Designing a minibinder against a bacterial YdhG-like domain-containing protein

Target sequence: MAKSTAETVEEYIQELPEFRRETIEKIRELILNNLPDGYEETMNWGMISYEIPLETYPDTYNNQPLNYLGLAAQKKHNALYLMSVYQDEELQDWLEEQFEEANKPMDMGRSCLRFQNINDLPLDAIATIIAKHTPEDFIAAYEETRK

Starting binder: MKTREELKEEAEKVLFKLYEKAKKEGNEDAEFLYKLYEIVKSANSENFPEYAKELKNFDPKKDFDDIISFVLKL

Backbone model:
């Protein structure tokens, strides 16, 4: 996995090889068009990160803003980290059904959806996941796992 | 059953071993794995989540994205 030192999202995208750039830009646009209010786009973890600012919620294990979504151009694939589906079996099963209905294979770990180009993804389903949790909903879920 | 402190210590050990393996193999991701180890090492053991015990089941070669996912959730 290539770790970027870019300080802005635009710098990160400009550093990408041209053949990766279009796909990352389209997914970024999808995220920005569907992301609930209250999340902040920034560079963190060597990737494009969509976070709840520490100003809003400072009580995290690792002293980092809570990460809701991550978008990375990894060495061998693009990765979309969908933190809302992590350990949510029902949402993950639903997403699998969406890929099946679109006749597209799903390559996903615990939260990381791996893809090569825009046509690998059922974009309506991805937009639904992006929009699913407000910051308040996501904080509540986080606090539940800490008990 | 393992305590939360024991779960954290296991995660630290696993991440450090992943770092050592990556470094020995000349893997570019070694320095990132070390950063993840440091983050877990500094985490509050009292509130360390129970799902952290899954970390020891990760294969660094196969499951690198899952290691990232786990740390992002902390």
């Amino acid at each position: 996995m290539a770790k970027s030192t870019a300080e802005t999202v635009e710098e990160y995208i400009q550093e990408l090889p041209e053949f990766r750039r279009e796909t990352i830009e389209k997914i970024r646009e999808l995220i920005l068009n569907n992301l609930p209010d209250g999340y902040e786009e920034t560079m963190n973890w060597g990737m494009i990160s969509y976070e709840i600012p520490l100003e809003t919620y400072p009580d995290t294990y690792n002293n980092q803003p809570l990460n809701y979504l991550g978008l990375a151009a990894q060495k061998k694939h693009n990765a979309l980290y969908l933190m809302s589906v992590y350990q949510d079996e029902e949402l993950q099963d639903w997403l699998e059904e969406q890929f099946e209905e679109a006749n597209k294979p799903m390559d996903m770990g615990r939260s990381c959806l791996r893809f090569q180009n825009i046509n690998d993804l059922p974009l309506d389903a991805i937009a639904t996941i992006i929009a699913k949790h407000t910051p308040e909903d996501f904080i509540a879920a986080y606090e539940e796992t800490r008990k | 059953m393992k305590t939360r402190e024991e779960l954290k210590e296991e995660a630290e050990k696993v991440l450090f071993k992943l770092y050592e393996k990556a470094k020995k193999e000349g893997n570019e991701d070694a320095e990132f794995l070390y950063k993840l180890y440091e983050i877990v090492k500094s985490a509050n053991s009292e509130n360390f989540p129970e799902y952290a015990k899954e970390l020891k089941n990760f294969d660094p070669k196969k499951d690198f994205d899952d290691i990232i996912s786990f740390v992002l959730k902390l």

All structures here were modeled, so every effect on binding is a prediction rather than a measurement.

1. The first design, p.Asp65Phe/p.Asp66Gln/p.Phe70Leu, was predicted to weaken binding relative to the starting binder, which remained the baseline. In the binder's fourth helix, Asp65 had hydrogen-bonded to target His77 and Tyr81 and formed a salt bridge with Arg114. Binder Asp66 had bonded to the backbone of target Arg110, while Phe70 only grazed target Tyr86. The variant could not be placed reliably; lost polar contacts were a plausible cause.

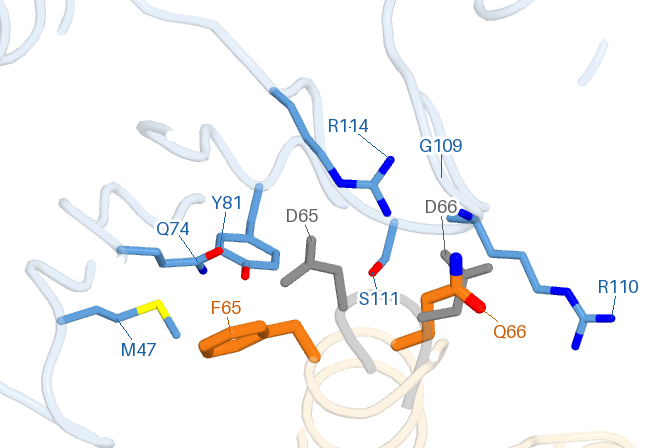
Substitutions p.Asp65Phe/p.Asp66Gln, with old side chains in gray, new ones in orange, and target residues, including Tyr81, Arg110 and Arg114, in blue. In every panel, a dashed line is a polar contact in that particular model; the discussion ignores those that don't recur across predictions.

2. The substitution p.Phe58Leu was predicted to be neutral and was not kept. This binder loop residue stopped resting against target Arg110 and only brushed Lys3, suggesting that the aromatic contact was dispensable.

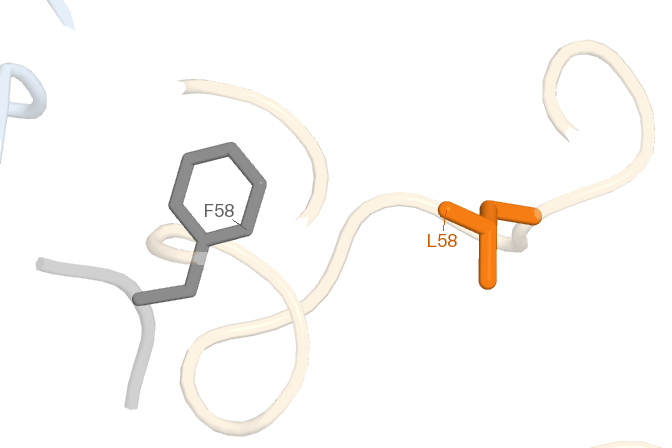
The p.Phe58Leu site, with the old binder overlaid on the new pose.

3. On its own, p.Asp65Met was predicted to be deleterious. No dependable complex emerged, but methionine lacks the carboxylate that had engaged target His77, Tyr81 and Arg114, which probably explained the loss.

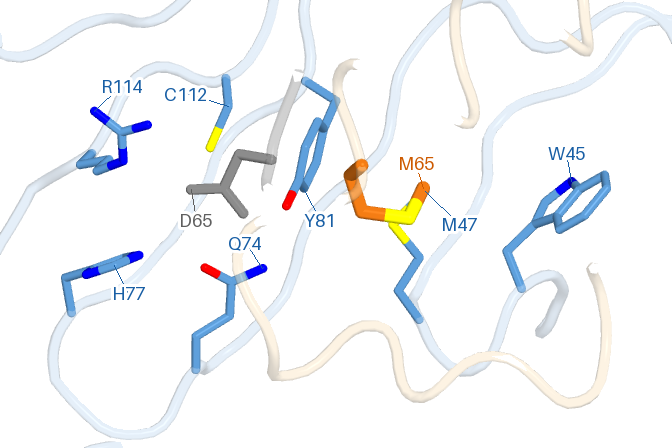
Substitution p.Asp65Met near target His77, Tyr81 and Arg114.

4. With p.Pro49Leu, the design was expected to be a weaker binder. The loop proline had lain against target Tyr61, and its rigid ring may have shaped that contact. Leucine's placement was uncertain.

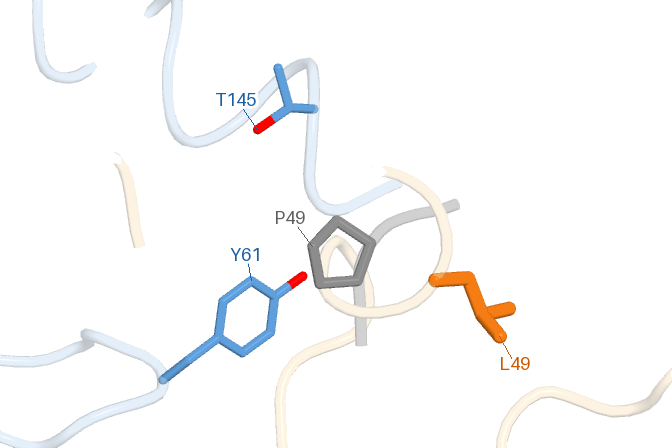
Substitution p.Pro49Leu on the earlier pose, beside target Tyr61 and Thr145.

5. The loop substitution p.Tyr51Ile was predicted to diminish binding. Binder Tyr51 had scarcely reached target Thr145, and the variant had no trustworthy pose, so the contacts did not explain this result.

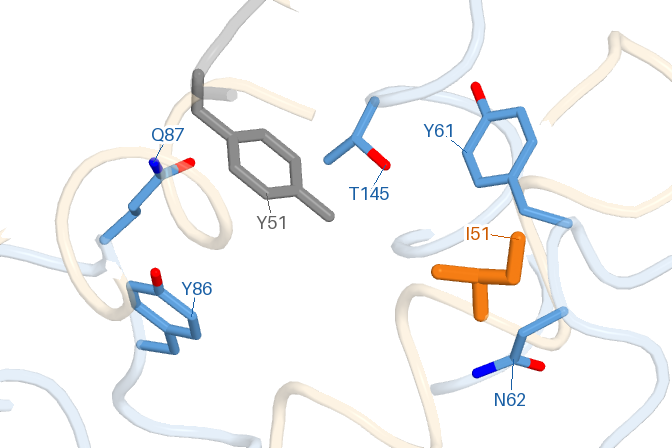
Substitution p.Tyr51Ile on the earlier pose, near target Tyr61, Tyr86 and Thr145.

6. Introducing p.Ser69Asn was predicted to weaken binding. Serine had hydrogen-bonded from the binder's fourth helix to target Ser111. Asparagine may have been too long for that bond, although the model left its position unresolved.

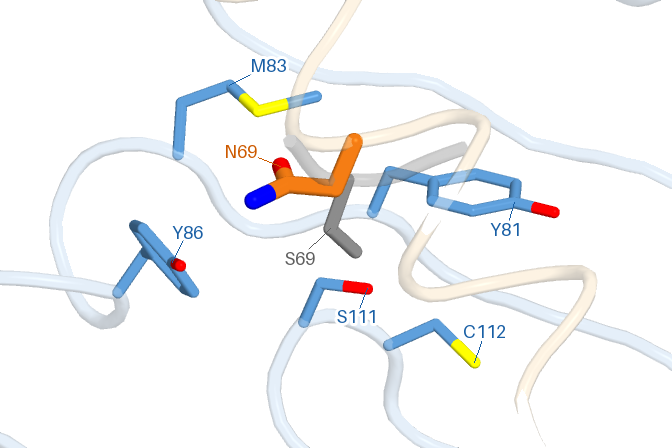
Substitution p.Ser69Asn near target Tyr86 and Ser111.

7. The design with p.Asp65Val was expected to be a much weaker binder. It found no convincing placement. Valine could supply neither the hydrogen bonds nor the charge paired with target Arg114, and its branching may also have strained the binder's helix.

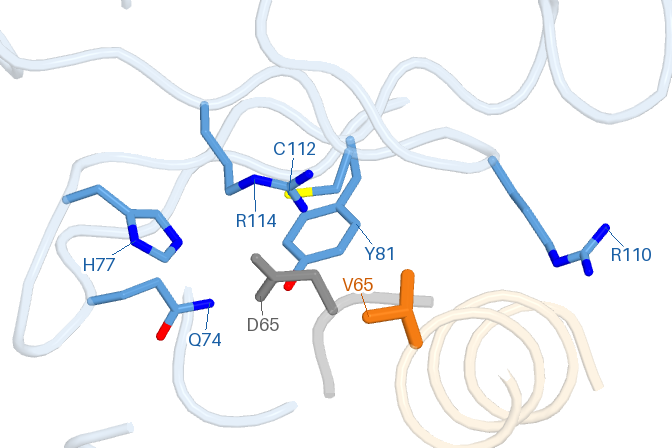
Substitution p.Asp65Val on the earlier pose, with target His77, Tyr81 and Arg114.

8. Together, p.Asp29Ala/p.Pro49Asp/p.Glu54Trp were predicted to be deleterious. Asp29, in the binder's second helix, had only skimmed the target's N-terminus, but Pro49 had contacted target Tyr61, and Glu54, in the third helix, had formed a salt bridge with target Arg110. The new complex was uncertain, and the three effects could not be separated.

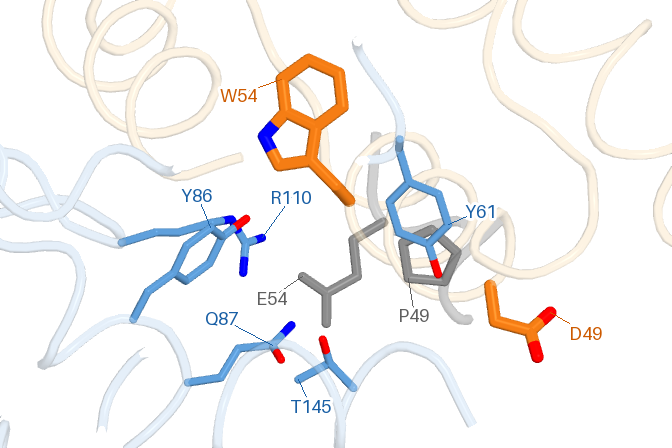
Substitutions p.Pro49Asp/p.Glu54Trp on the earlier pose, near target Tyr61 and Arg110.

9. The effect of p.Ser69Thr was predicted to be neutral. Threonine kept the hydrogen bond to target Ser111 and added packing against Tyr86, though binder Leu74 lost a backbone bond to target Tyr61. A small hydroxyl-bearing residue apparently sufficed, and the baseline retained serine.

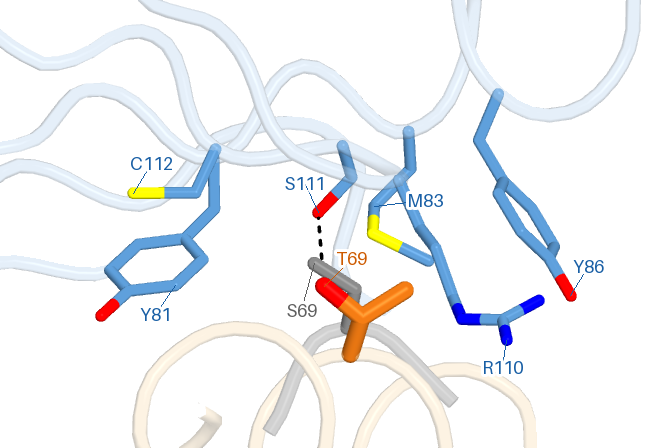
Substitution p.Ser69Thr beside target Tyr86 and Ser111.

10. The combination p.Pro49Phe/p.Asp65Ile/p.Val71Leu was predicted to diminish binding sharply. Binder Pro49 and Val71 had leaned on target Tyr61 and Trp45, respectively, and no reliable new contacts could be read. Losing Asp65's polar network probably contributed, given the single substitutions there.

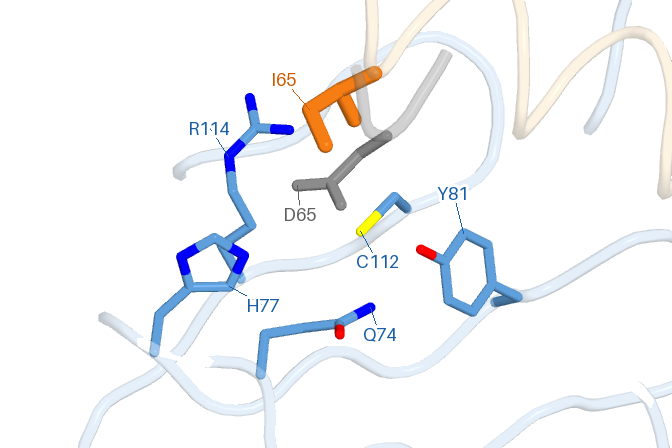
Substitution p.Asp65Ile on the earlier pose, near target His77, Tyr81 and Arg114.

11. The substitution p.Leu72Met was predicted to boost binding, and this design became the baseline. From the binder's fourth helix, leucine had nestled against target Trp45, Asn67, Tyr81 and Met83. Methionine kept those partners and also reached target Met47, so its longer, flexible chain probably filled this largely hydrophobic patch better. Binder Asp65 also gained a hydrogen bond to target Gln74.

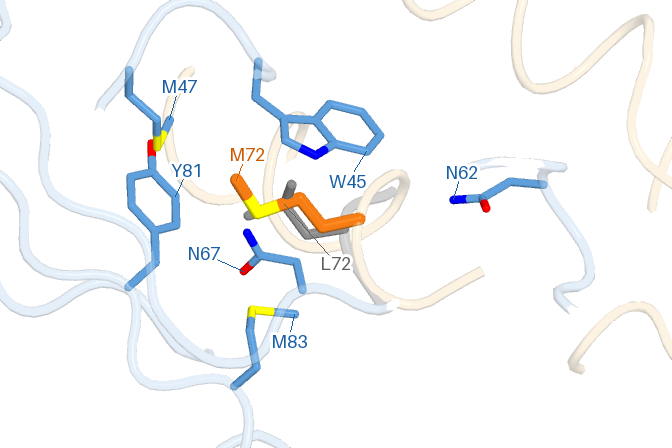
Substitution p.Leu72Met among target Trp45, Met47, Tyr81 and Met83.

12. At the same position, p.Met72Glu was predicted to be strongly deleterious. The model offered no credible arrangement, but burying a charge against target Trp45, Met47, Tyr81 and Met83 would likely have been costly. Methionine stayed.

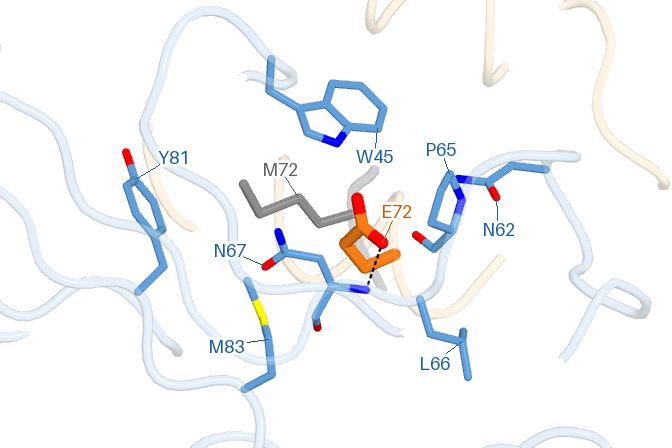
Substitution p.Met72Glu among target Trp45, Tyr81 and Met83.

13. With p.Glu28Leu/p.Glu54Leu/p.Leu74Phe, the design was expected to be a far weaker binder. The glutamates had formed salt bridges with target Lys75 and Arg110, respectively, while the binder's terminal Leu74 had lain against target Tyr61 and Asn62. Lost charge pairing or added bulk could have been responsible; the variant's pose was too doubtful to tell.

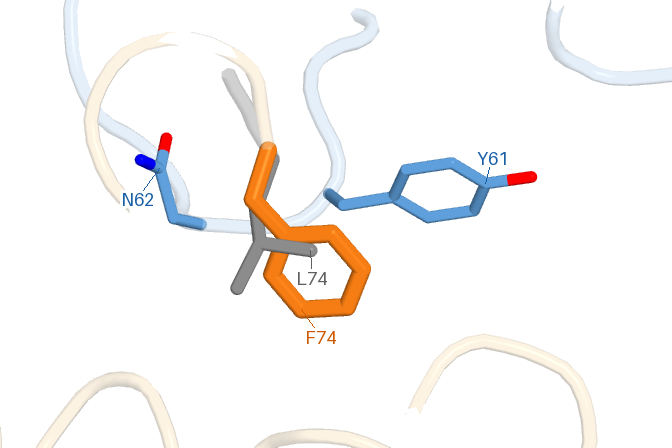
Substitution p.Leu74Phe beside target Tyr61 and Asn62.

14. The loop substitutions p.Glu28Ser/p.Ala43Met/p.Asn47Arg were predicted to strengthen binding, and all entered the baseline. Binder Arg47 stayed against target Tyr61, lacking asparagine's backbone bond to it but forming a salt bridge with target Asp59. Binder Met43 extended alanine's contact with target Tyr61 to Asn62. Ser28 still touched target Ala2 but gave up the salt bridge to Lys75. The gains presumably outweighed the losses, though no substitution could be credited alone.

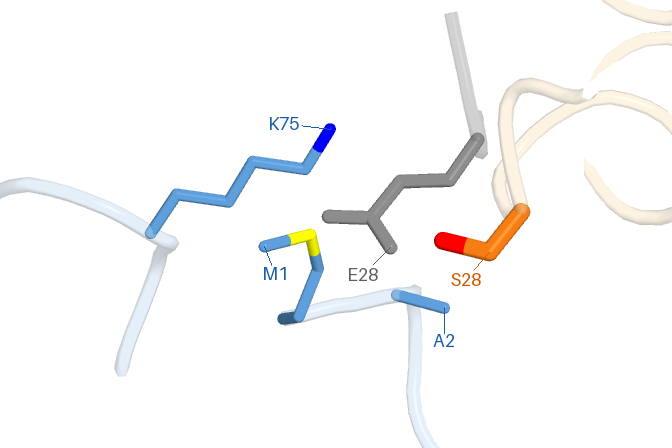
Substitution p.Glu28Ser near target Met1, Ala2 and Lys75.

15. The set p.Phe32Arg/p.Tyr51Lys/p.Leu74Met was predicted to weaken binding. In the binder's second helix, Arg32 traded phenylalanine's packing against target Lys3 and Trp45 for contact with Ser4 and a hydrogen bond to Gln74. Binder positions 51 and 74 both lost hydrogen bonds to target Arg146. Any of these losses might have mattered.

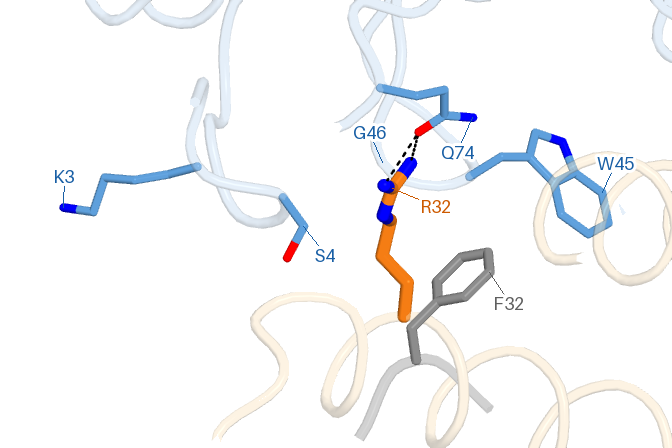
Substitution p.Phe32Arg near target Lys3, Ser4, Trp45 and Gln74.

16. The related set p.Phe32Arg/p.Lys73Leu/p.Leu74Met was predicted to be neutral, leaving the baseline unchanged. Binder Arg32 again lacked contact with target Trp45. In the fourth helix, Lys73 had touched target Tyr86 and Gln87 while sitting near the likewise positive Arg146. Leucine removed that charge, kept the backbone bond to Arg146 and settled against target Met83 and Tyr86, perhaps offsetting losses elsewhere.

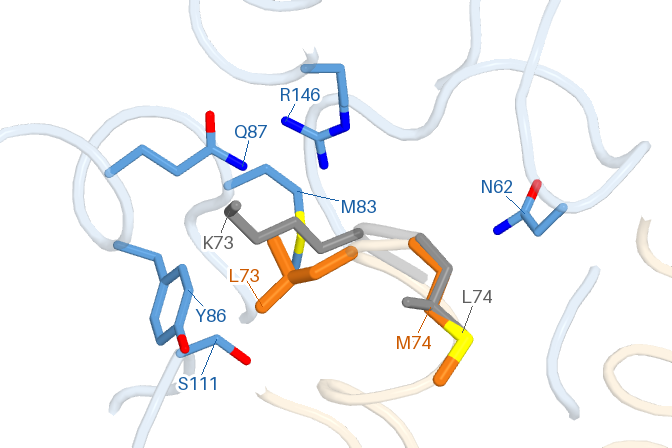
Substitutions p.Lys73Leu/p.Leu74Met near target Met83, Tyr86 and Arg146.

17. The combination p.Phe70Ala/p.Lys73Leu/p.Leu74Met was predicted to be beneficial and was kept. Binder Leu73 again replaced a charge near target Arg146 with nonpolar packing against Met83 and Tyr86, this time with binder Phe32 still on target Trp45. Ala70 made no lasting contact where phenylalanine had grazed target Tyr86, and Met74 made only glancing ones. Pairing Leu73 with Phe32 was a plausible explanation, but a contribution from the other substitutions could not be excluded.

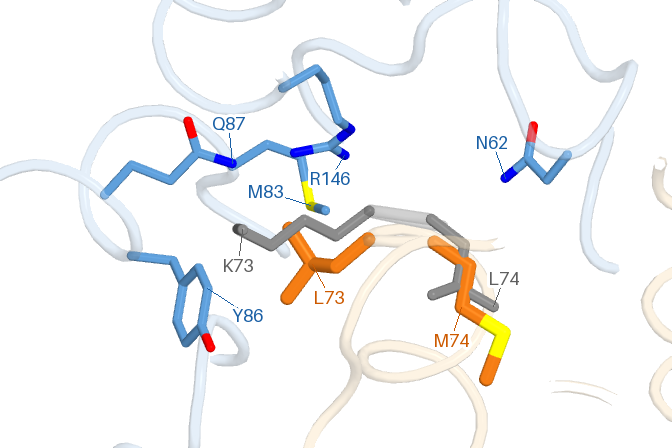
Substitutions p.Lys73Leu/p.Leu74Met beside target Asn62, Met83, Tyr86 and Arg146.

Design 17 was the best overall and was expected to be a far stronger binder than the start. Its interface was modeled with confidence, and it carried p.Glu28Ser/p.Ala43Met/p.Asn47Arg/p.Phe70Ala/p.Leu72Met/p.Lys73Leu/p.Leu74Met.

Final binder: MKTREELKEEAEKVLFKLYEKAKKEGNSDAEFLYKLYEIVKSMNSERFPEYAKELKNFDPKKDFDDIISAVMLM

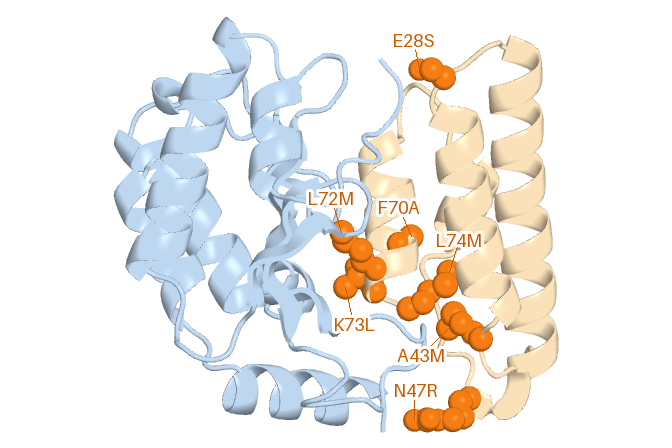
The final complex, with the target pale blue, the binder pale orange, and side chains differing from the start as orange spheres.

The predictions favored a binder whose fourth helix offered both polar and hydrophobic contacts. The polar part comprised Asp65 facing target His77, Tyr81 and Arg114, and serine or threonine at 69 facing target Ser111. The hydrophobic part placed methionine at 72 against target Trp45, Met47, Tyr81 and Met83. On less direct evidence from combined substitutions, they also favored leucine at 73 near target Met83 and Tyr86, phenylalanine at 32 on target Trp45, and an acid at 54 opposite target Arg110. Around the target loop bearing Asp59 and Tyr61, the favored binder kept Pro49 and added Met43 and a positive Arg47.

The predictions argued against hydrophobic replacements for binder Asp65, glutamate at 72, asparagine at 69, isoleucine at 51 and loss of Pro49.